User: A methionine sits amid the site on my target, a DUF2383 domain-containing protein from Oscillospiraceae. How does this 70-residue minibinder meet it?

Target: MNDKEEKDTVKLLRQCDAGIKMGIGAINDVIPKAGDADLEDILKKSVKEHEKLRSEAEQLLNSWGRVGKNPSAMAKAMSTVKTDLTLMNGTEQDAAELVSKGCSMGIDKLRQSMDKYAAADGGSRKLTRDLISAEQRLMTDLKKYL

Starting binder: SAEERERLAVEKYKTIFEKFYEEKGKPKQLNEQRDRLQAGELKTLDDLDAFQKELFDILDEIEDAAEDAQ

Predicted complex (target, then binder):
């Protein structure tokens, strides 16, 4: 086990942790504005999947003696502004488009993080792939509203 | 109107960015982003998404460098 592997593992896990927390907050901002019961259920299911992945990320970070990472306050404020203004008088389609675009951006960021932290261990890379899969499942579930 | 929502979103992003920029001591790594906001280059929600992605990439690099210095 080398210094590069540990550094990349911790950095990848912290990016996943911050990204999961950001995703949970963003989805929770949308839920009260979903308007449709099926859409609300899709979003709540995804939050549960993200919470499970957050627990796994923090458990892995604990095994390295490290703490998680929170999303920046600026990022959270910008996300909330975008949600509130997009969905003011918005439709179910508007909500689905907003969340689906967020998923696409999140997937791109996670793939970039895996490339950047190329020496990260197998556990952290598996968690990152599981998170990408969760984003892809949410995008698929949202397609009927698009 | 959709144009009013986009204009309002741009104004709120500018306010959020400027507050952060000042709180962090006007980091030079963000000067280009500050200049783009002040020049009115961002007009649509798509522009804001692209700006946000660029901004967060820069913040990640700053954080990475700080972690490596420990």

Model: That is target Met78, which forms a greasy patch with Met74, Ala75, Val81 and Leu85. Binder helices 1 and 3 cover it, while acidic side chains on helix 3 pair with target lysines and Arg14. The structures and binding effects described here may be plausible, but all are computed rather than measured.

User: Call the best design so far the parent. Does the binder bind worse than that parent after Arg5→Gln and Lys12→Met?

Model: No, it is predicted to bind about the same, so the parent stays. On helix 1, Gln5 gives up arginine's hydrogen bond to the target Leu85 backbone, while Met12 rests against target Val81 as lysine does. Neither positive charge seems essential.

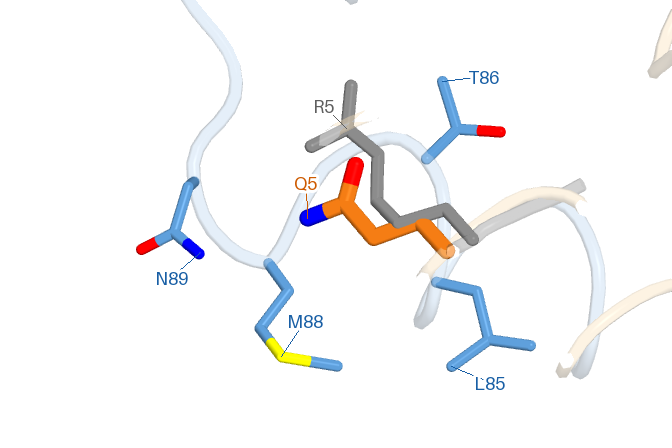
Arg5→Gln near target Leu85, Thr86, Met88 and Asn89, with the old side chain gray, the new one orange and target residues blue. Each close-up shows one of several predicted models, with close polar atoms joined by dashes; the text goes by what most predictions agree on, which may be fewer bonds.

User: Do Leu55→Phe and Asp60→Glu make the association less stable?

Model: Yes, predicted stability falls, and both swaps are dropped. On helix 3, Phe55 keeps target Met74 but loses Met78. Glu60 no longer hydrogen-bonds to target Gln15 and trades a salt bridge with Lys69 for one with Lys116. Either larger side chain may fit less well.

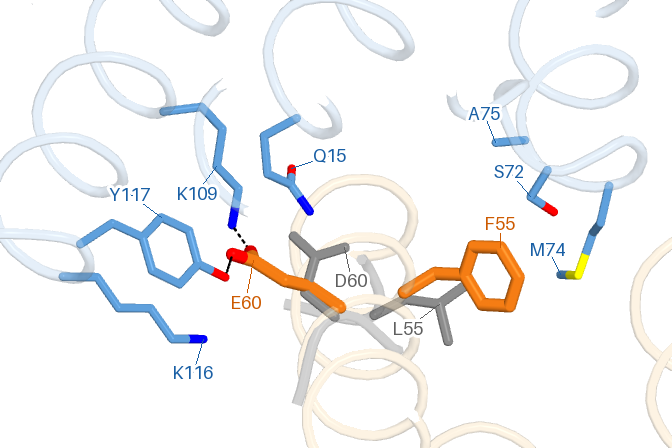
Leu55→Phe and Asp60→Glu, with target Gln15, Met74, Lys109 and Lys116.

User: Tighter or looser binding after Phe17→Arg and Phe56→Leu?

Model: Much looser, by prediction, so the parent stands. There, binder Phe17 grazes target Met74 and Met78, and binder Phe56 lies against target Ala75. The variant cannot be placed reliably, so its contacts are unknown. A charge beside the methionines might be costly, but that is conjecture.

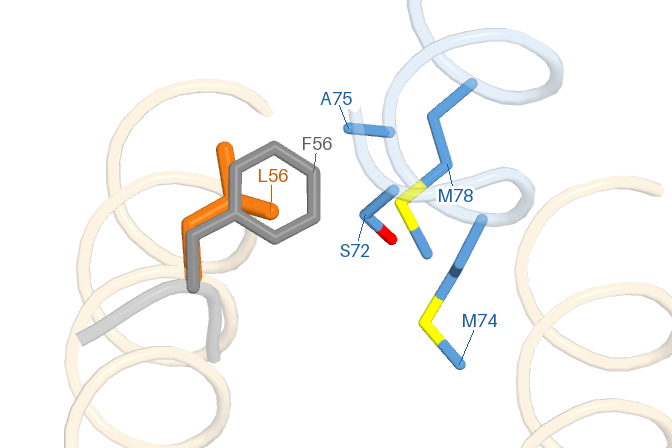
Phe56→Leu, with target Ser72, Met74, Ala75 and Met78.

User: Do Phe20→His and Gln52→Phe reduce how well the binder holds on?

Model: No, the modelled hold becomes far firmer, and this is the new parent. Gln52 on helix 3 hardly reaches the target, whereas Phe52 sits against target Ala75, Met78 and Met105. His20 on helix 1 keeps target Met74 and adds Ala73. Flexible methionines mould well around aromatic rings, so Phe52 plausibly fills an underused space, though this round cannot separate the swaps.

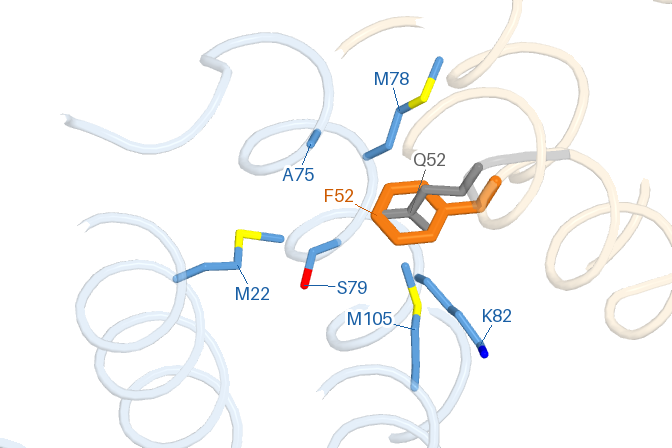
Gln52→Phe, with target Met22, Ala75, Met78 and Met105.

User: Is binding preserved, improved or reduced following Leu8→Gln and Tyr13→His?

Model: Greatly reduced in the prediction, and neither is kept. Gln8 still touches target Leu85, and His13 retains tyrosine's contacts, including the hydrogen bond to the target Met78 backbone. These contacts explain little, though more polar side chains may cover the greasy patch less well.

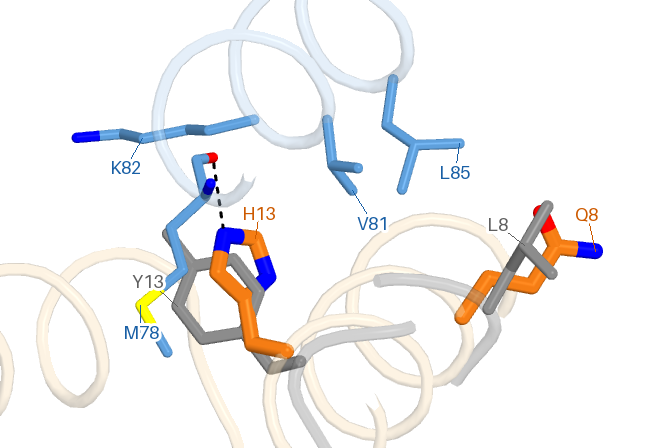
Leu8→Gln and Tyr13→His, with target Met78, Val81, Lys82 and Leu85.

User: Is it a worse binder than the parent after His20→Tyr and Asp60→Leu?

Model: Yes, it is expected to bind far worse, so both are discarded. Leu60 touches target Gln15 and Ala18 but cannot reproduce aspartate's hydrogen bond to Gln15 or salt bridge to Lys109. Tyr20 keeps target Met74 and loses Ala73. The lost polar pairings are a likely cost.

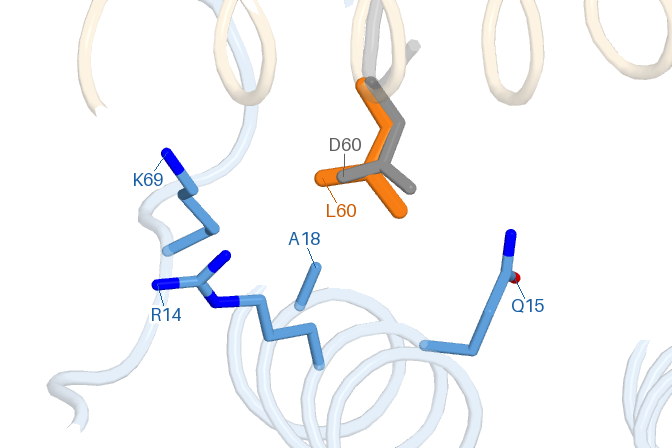
Asp60→Leu, with the old binder overlaid on the new pose, near target Arg14, Gln15, Ala18 and Lys69.

User: Do Ala9→Trp and Phe52→Ile destabilize the association?

Model: Yes, computed stability drops sharply, and the parent stays. Trp9 gains packing against target Leu85, but Ile52 loses the ring's contacts with target Ala75, Met78 and Met105. Being greasy seems insufficient at binder position 52, where a shorter, branched side chain may lack the reach.

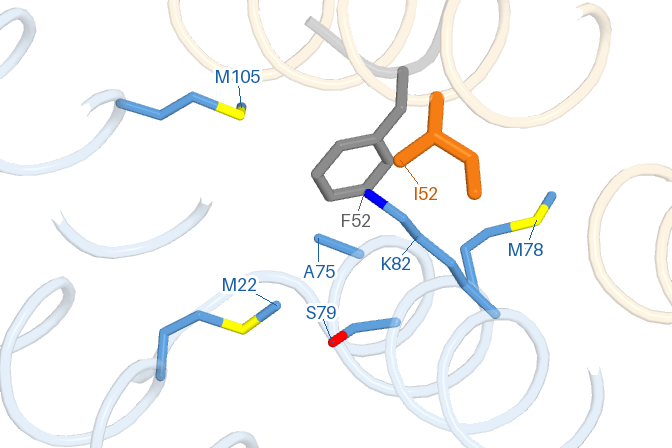
Phe52→Ile, with target Ala75, Met78, Lys82 and Met105.

User: Tighter or looser after Ile16→Thr, Phe56→Gln and Glu67→Pro?

Model: Far looser, as modelled, and none carries forward. Thr16 loses target Met74, Gln56 gives up packing against target Ala75, Met105 and Lys109, and Pro67 forfeits salt bridges to target Lys11, Arg14 and Lys69. Proline also tends to disrupt helices. Any of these could contribute.

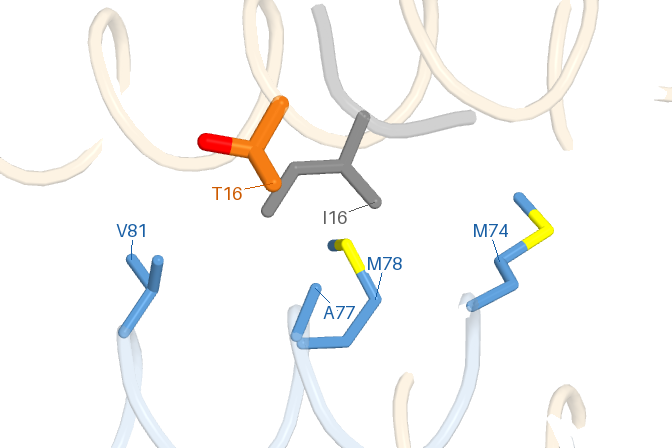
Ile16→Thr, with target Met74, Ala77, Met78 and Val81.

User: Do Leu55→Asp and Glu63→Ala weaken the binder's hold?

Model: Yes, the predicted hold is much reduced, so the parent remains. Asp55 loses target Met78 and puts a charge against Met74, where shedding water is probably expensive. Further along helix 3, Ala63 gives up glutamate's contact with target Lys69.

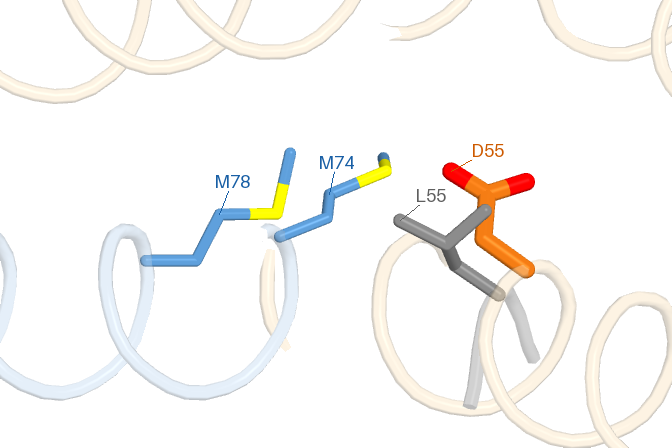
Leu55→Asp, with target Met74 and Met78.

User: Is binding preserved, improved or reduced following Tyr13→Trp, Leu45→Phe and Lys53→Phe?

Model: Improved, according to the prediction, and all three enter the parent. Trp13 keeps the hydrogen bond to the target Met78 backbone and adds Lys82. Where Leu45 only brushes target Thr86, Phe45 lies against target Lys82, Leu85 and Thr86. Phe53 exchanges a salt bridge with target Asp108 for packing against Met105 and Asp108. Together, the rings probably bury more surface.

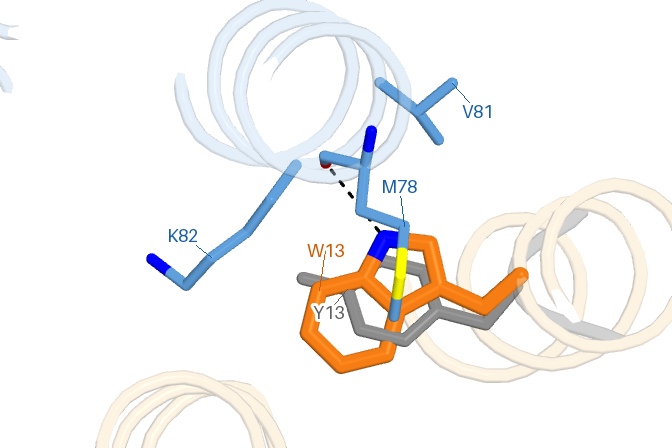
Tyr13→Trp, with target Met78, Val81 and Lys82.

User: Does it bind worse than this parent after Glu32→Ser and Asp64→Glu?

Model: No, predicted binding is about the same, and the parent is unchanged. Binder position 32, on helix 2, has no lasting target contact either way. Glu64 keeps the salt bridge to target Lys11 and hydrogen bond to Tyr117, adding a bridge to Lys116 without evident benefit.

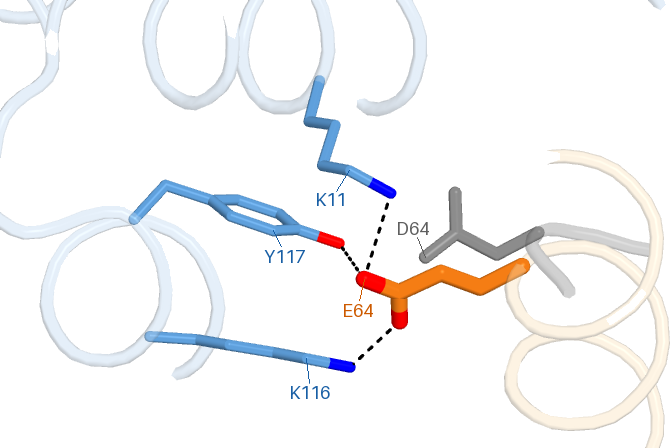
Asp64→Glu, with target Lys11, Lys116 and Tyr117.

User: Do Thr15→Lys, Lys24→Leu and Glu32→Ser make the association less stable?

Model: No, computed stability is about the same, and the swaps are left behind. These positions on binder helices 1 and 2 make no consistent target contact before or after, which probably explains their tolerance.

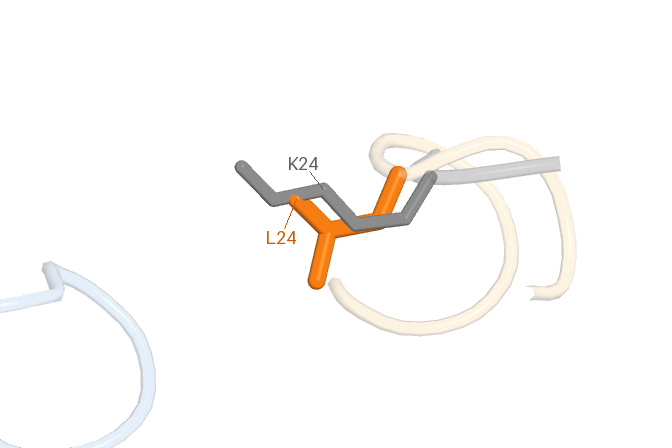
Lys24→Leu, with no target residue near enough to draw.

User: Tighter or looser after Arg5→Glu, Leu8→Lys and Asp57→Pro?

Model: Much looser is the prediction, so the parent stays. Glu5 trades hydrogen bonds to the backbone of target Leu85 and Thr86 for one to Asn89. Lys8 still touches target Leu85. Pro57 loses the salt bridge to target Lys109 and may kink binder helix 3, although its share of the loss is unresolved.

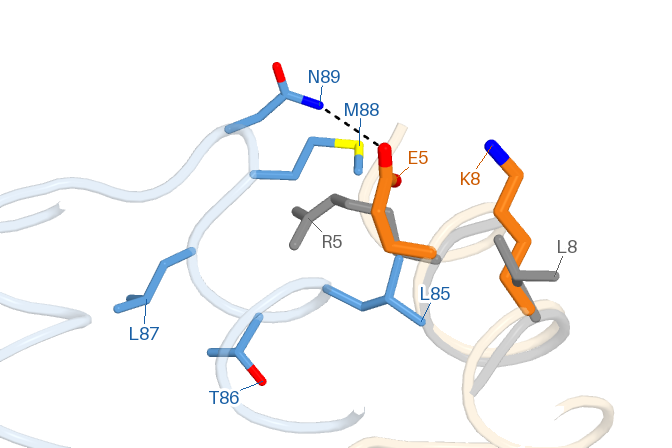
Arg5→Glu and Leu8→Lys, with target Leu85, Thr86, Met88 and Asn89.

User: Do Lys24→Leu and Asp64→Glu together reduce the hold?

Model: No, the modelled hold is essentially unaffected, and neither is adopted. Leu24 stays off the interface, and Glu64 again reaches target Lys11, Lys116 and Tyr117. Either acid seems to serve, perhaps because lysines are flexible enough to adjust.

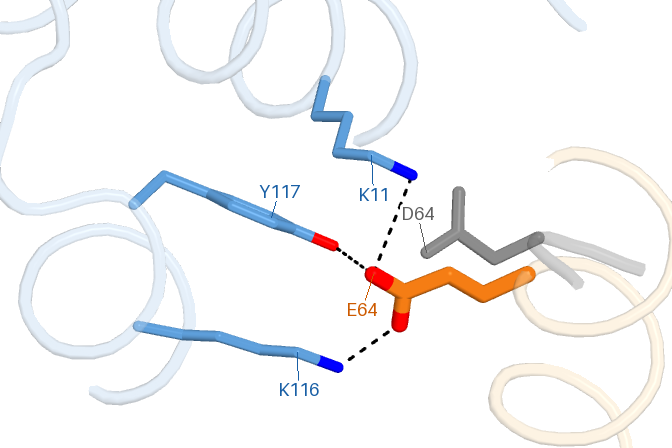
Asp64→Glu beside target Lys11, Lys116 and Tyr117.

User: Is binding preserved, improved or reduced following Leu59→His, Asp60→Glu and Glu67→Lys?

Model: Predicted binding is sharply reduced, and all three are dropped. His59 touches target Ser72 instead of Met74, and Glu60 pairs with target Lys69 instead of Lys109. Lys67 loses the salt bridge to target Arg14 and brings positive charge to an already positive surface, which is probably unfavorable.

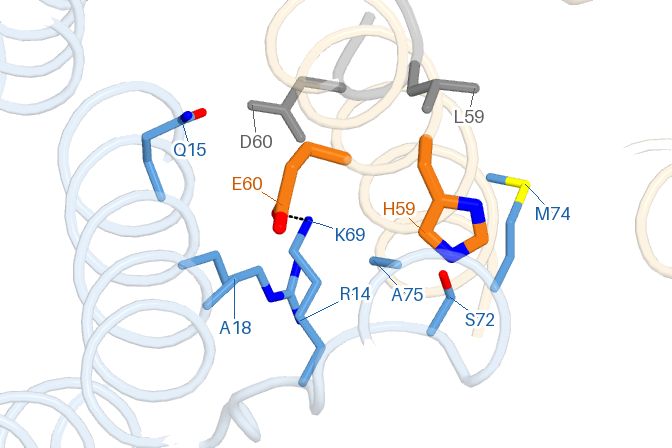
Leu59→His and Asp60→Glu, with target Gln15, Lys69, Ser72 and Met74.

User: Is it a worse binder than the parent after Phe56→Met and Asp57→Asn?

Model: No, it is predicted to bind better and becomes the parent. Met56 keeps target Ala75 but leaves Lys109, and Asn57 hydrogen-bonds to that lysine in place of a salt bridge. Those changes alone hardly explain a gain. Binder Phe51 now reaches target Met78, and binder Phe53 target Lys109, so helix 3 may settle more favorably.

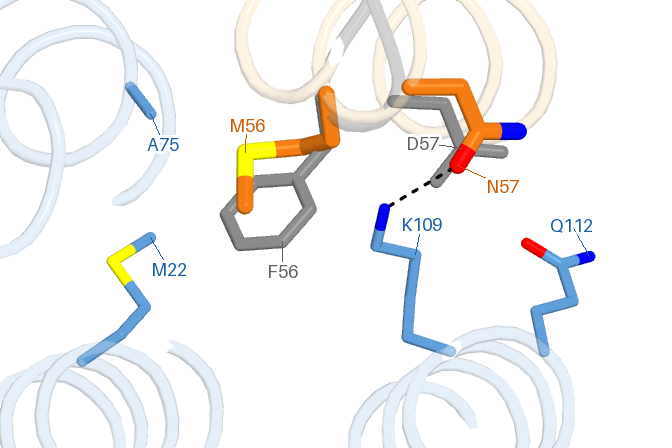
Phe56→Met and Asp57→Asn, with target Met22, Ala75, Lys109 and Gln112.

User: Do Leu55→Tyr and Glu67→Gln make the association less stable?

Model: Yes, far less stable as computed, so neither is kept. Tyr55 touches target Met74 and Met78 as leucine does, though its bulk may suit them less. Neutral Gln67 loses the salt bridges to target Lys11 and Arg14, and binder Asp64 also loses its bridge to that lysine. Weaker charge pairing is a plausible cause.

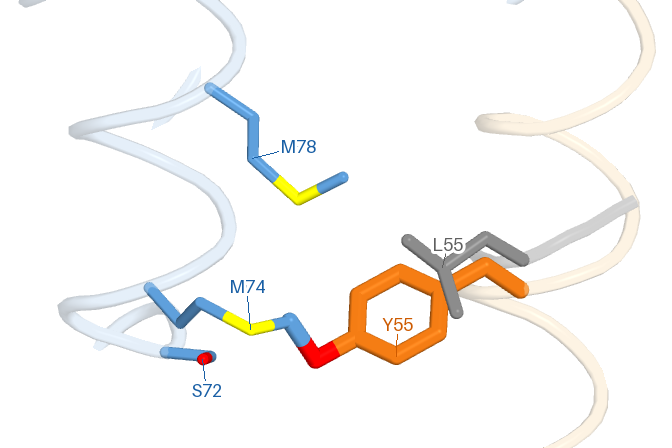
Leu55→Tyr, with target Ser72, Met74 and Met78.

User: Tighter or looser after Leu30→Met and Phe53→Glu?

Model: Neither, really, in the prediction, and the parent stays. Met30 on helix 2 packs against target Met74, which leucine only grazes. Glu53 keeps target Met105 but loses the ring's other packing and sits near the like charge of target Asp108. The effects may cancel, or both may be small.

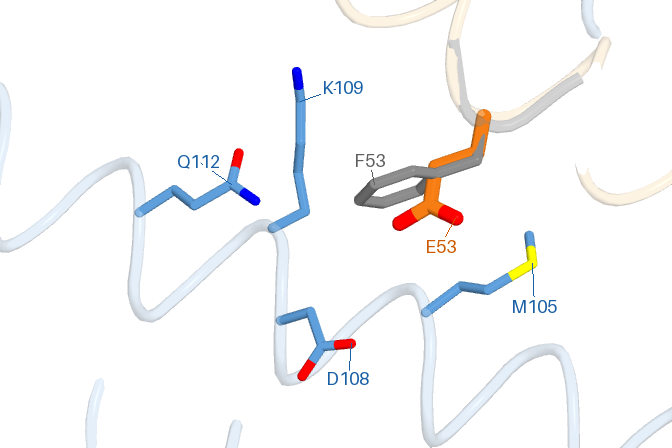
Phe53→Glu, with target Met105, Asp108, Lys109 and Gln112.

User: Do Phe52→His, Asn57→Asp and Glu61→Asp reduce the hold?

Model: Yes, the expected hold is reduced, and the parent stands. His52 hydrogen-bonds to the target Ala75 backbone but loses Met22 and Met78. Binder Asp57 and Asp61 gain salt bridges to target Lys109 and Lys116 respectively. The new polar contacts apparently fail to repay the lost methionine packing.

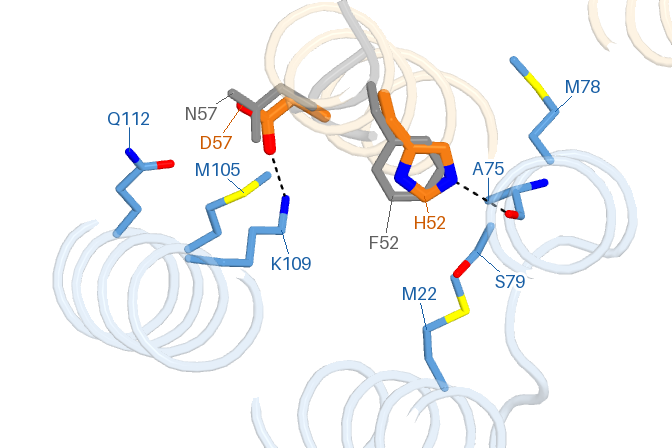
Phe52→His and Asn57→Asp, with target Met22, Ala75, Met78 and Lys109.

User: Which design comes out best overall?

Model: The current parent: SAEERERLAVEKWKTIFEKHYEEKGKPKQLNEQRDRLQAGELKTFDDLDAFFFELMNILDEIEDAAEDAQ

It carries Tyr13→Trp, Phe20→His, Leu45→Phe, Gln52→Phe, Lys53→Phe, Phe56→Met and Asp57→Asn. It is predicted to bind far better than the starting design, and its interface is modelled with confidence.

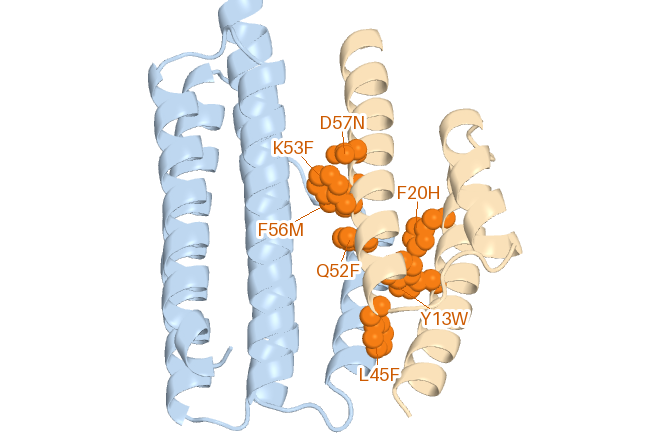
The final complex, with the target pale blue, the binder pale orange and side chains that differ from the start as orange spheres.

User: What does this target want from a binder?

Model: The predictions favor broad nonpolar cover around target Met78 and Met74. Binder Trp13, Ile16, Phe52 and Leu55 supply it, with His20, Phe45 and Met56 around them. Position 52 appears to want a nonpolar ring, since rounds with isoleucine or histidine there fare worse. Rings are no universal answer: every round replacing Leu55 loses ground, aromatic or not, and position 53 can do without one.

Toward the end of helix 3, the predictions favor acids facing the target's positive surface: aspartate at binder position 60, either acid at 64 and glutamate at 67. Neutral asparagine serves at 57, and swaps away from the interface change little.

They disfavor charges against the methionine patch, proline in helix 3, and removing or reversing the charge at binder position 67. Because every round combines swaps, each single-position preference remains an inference.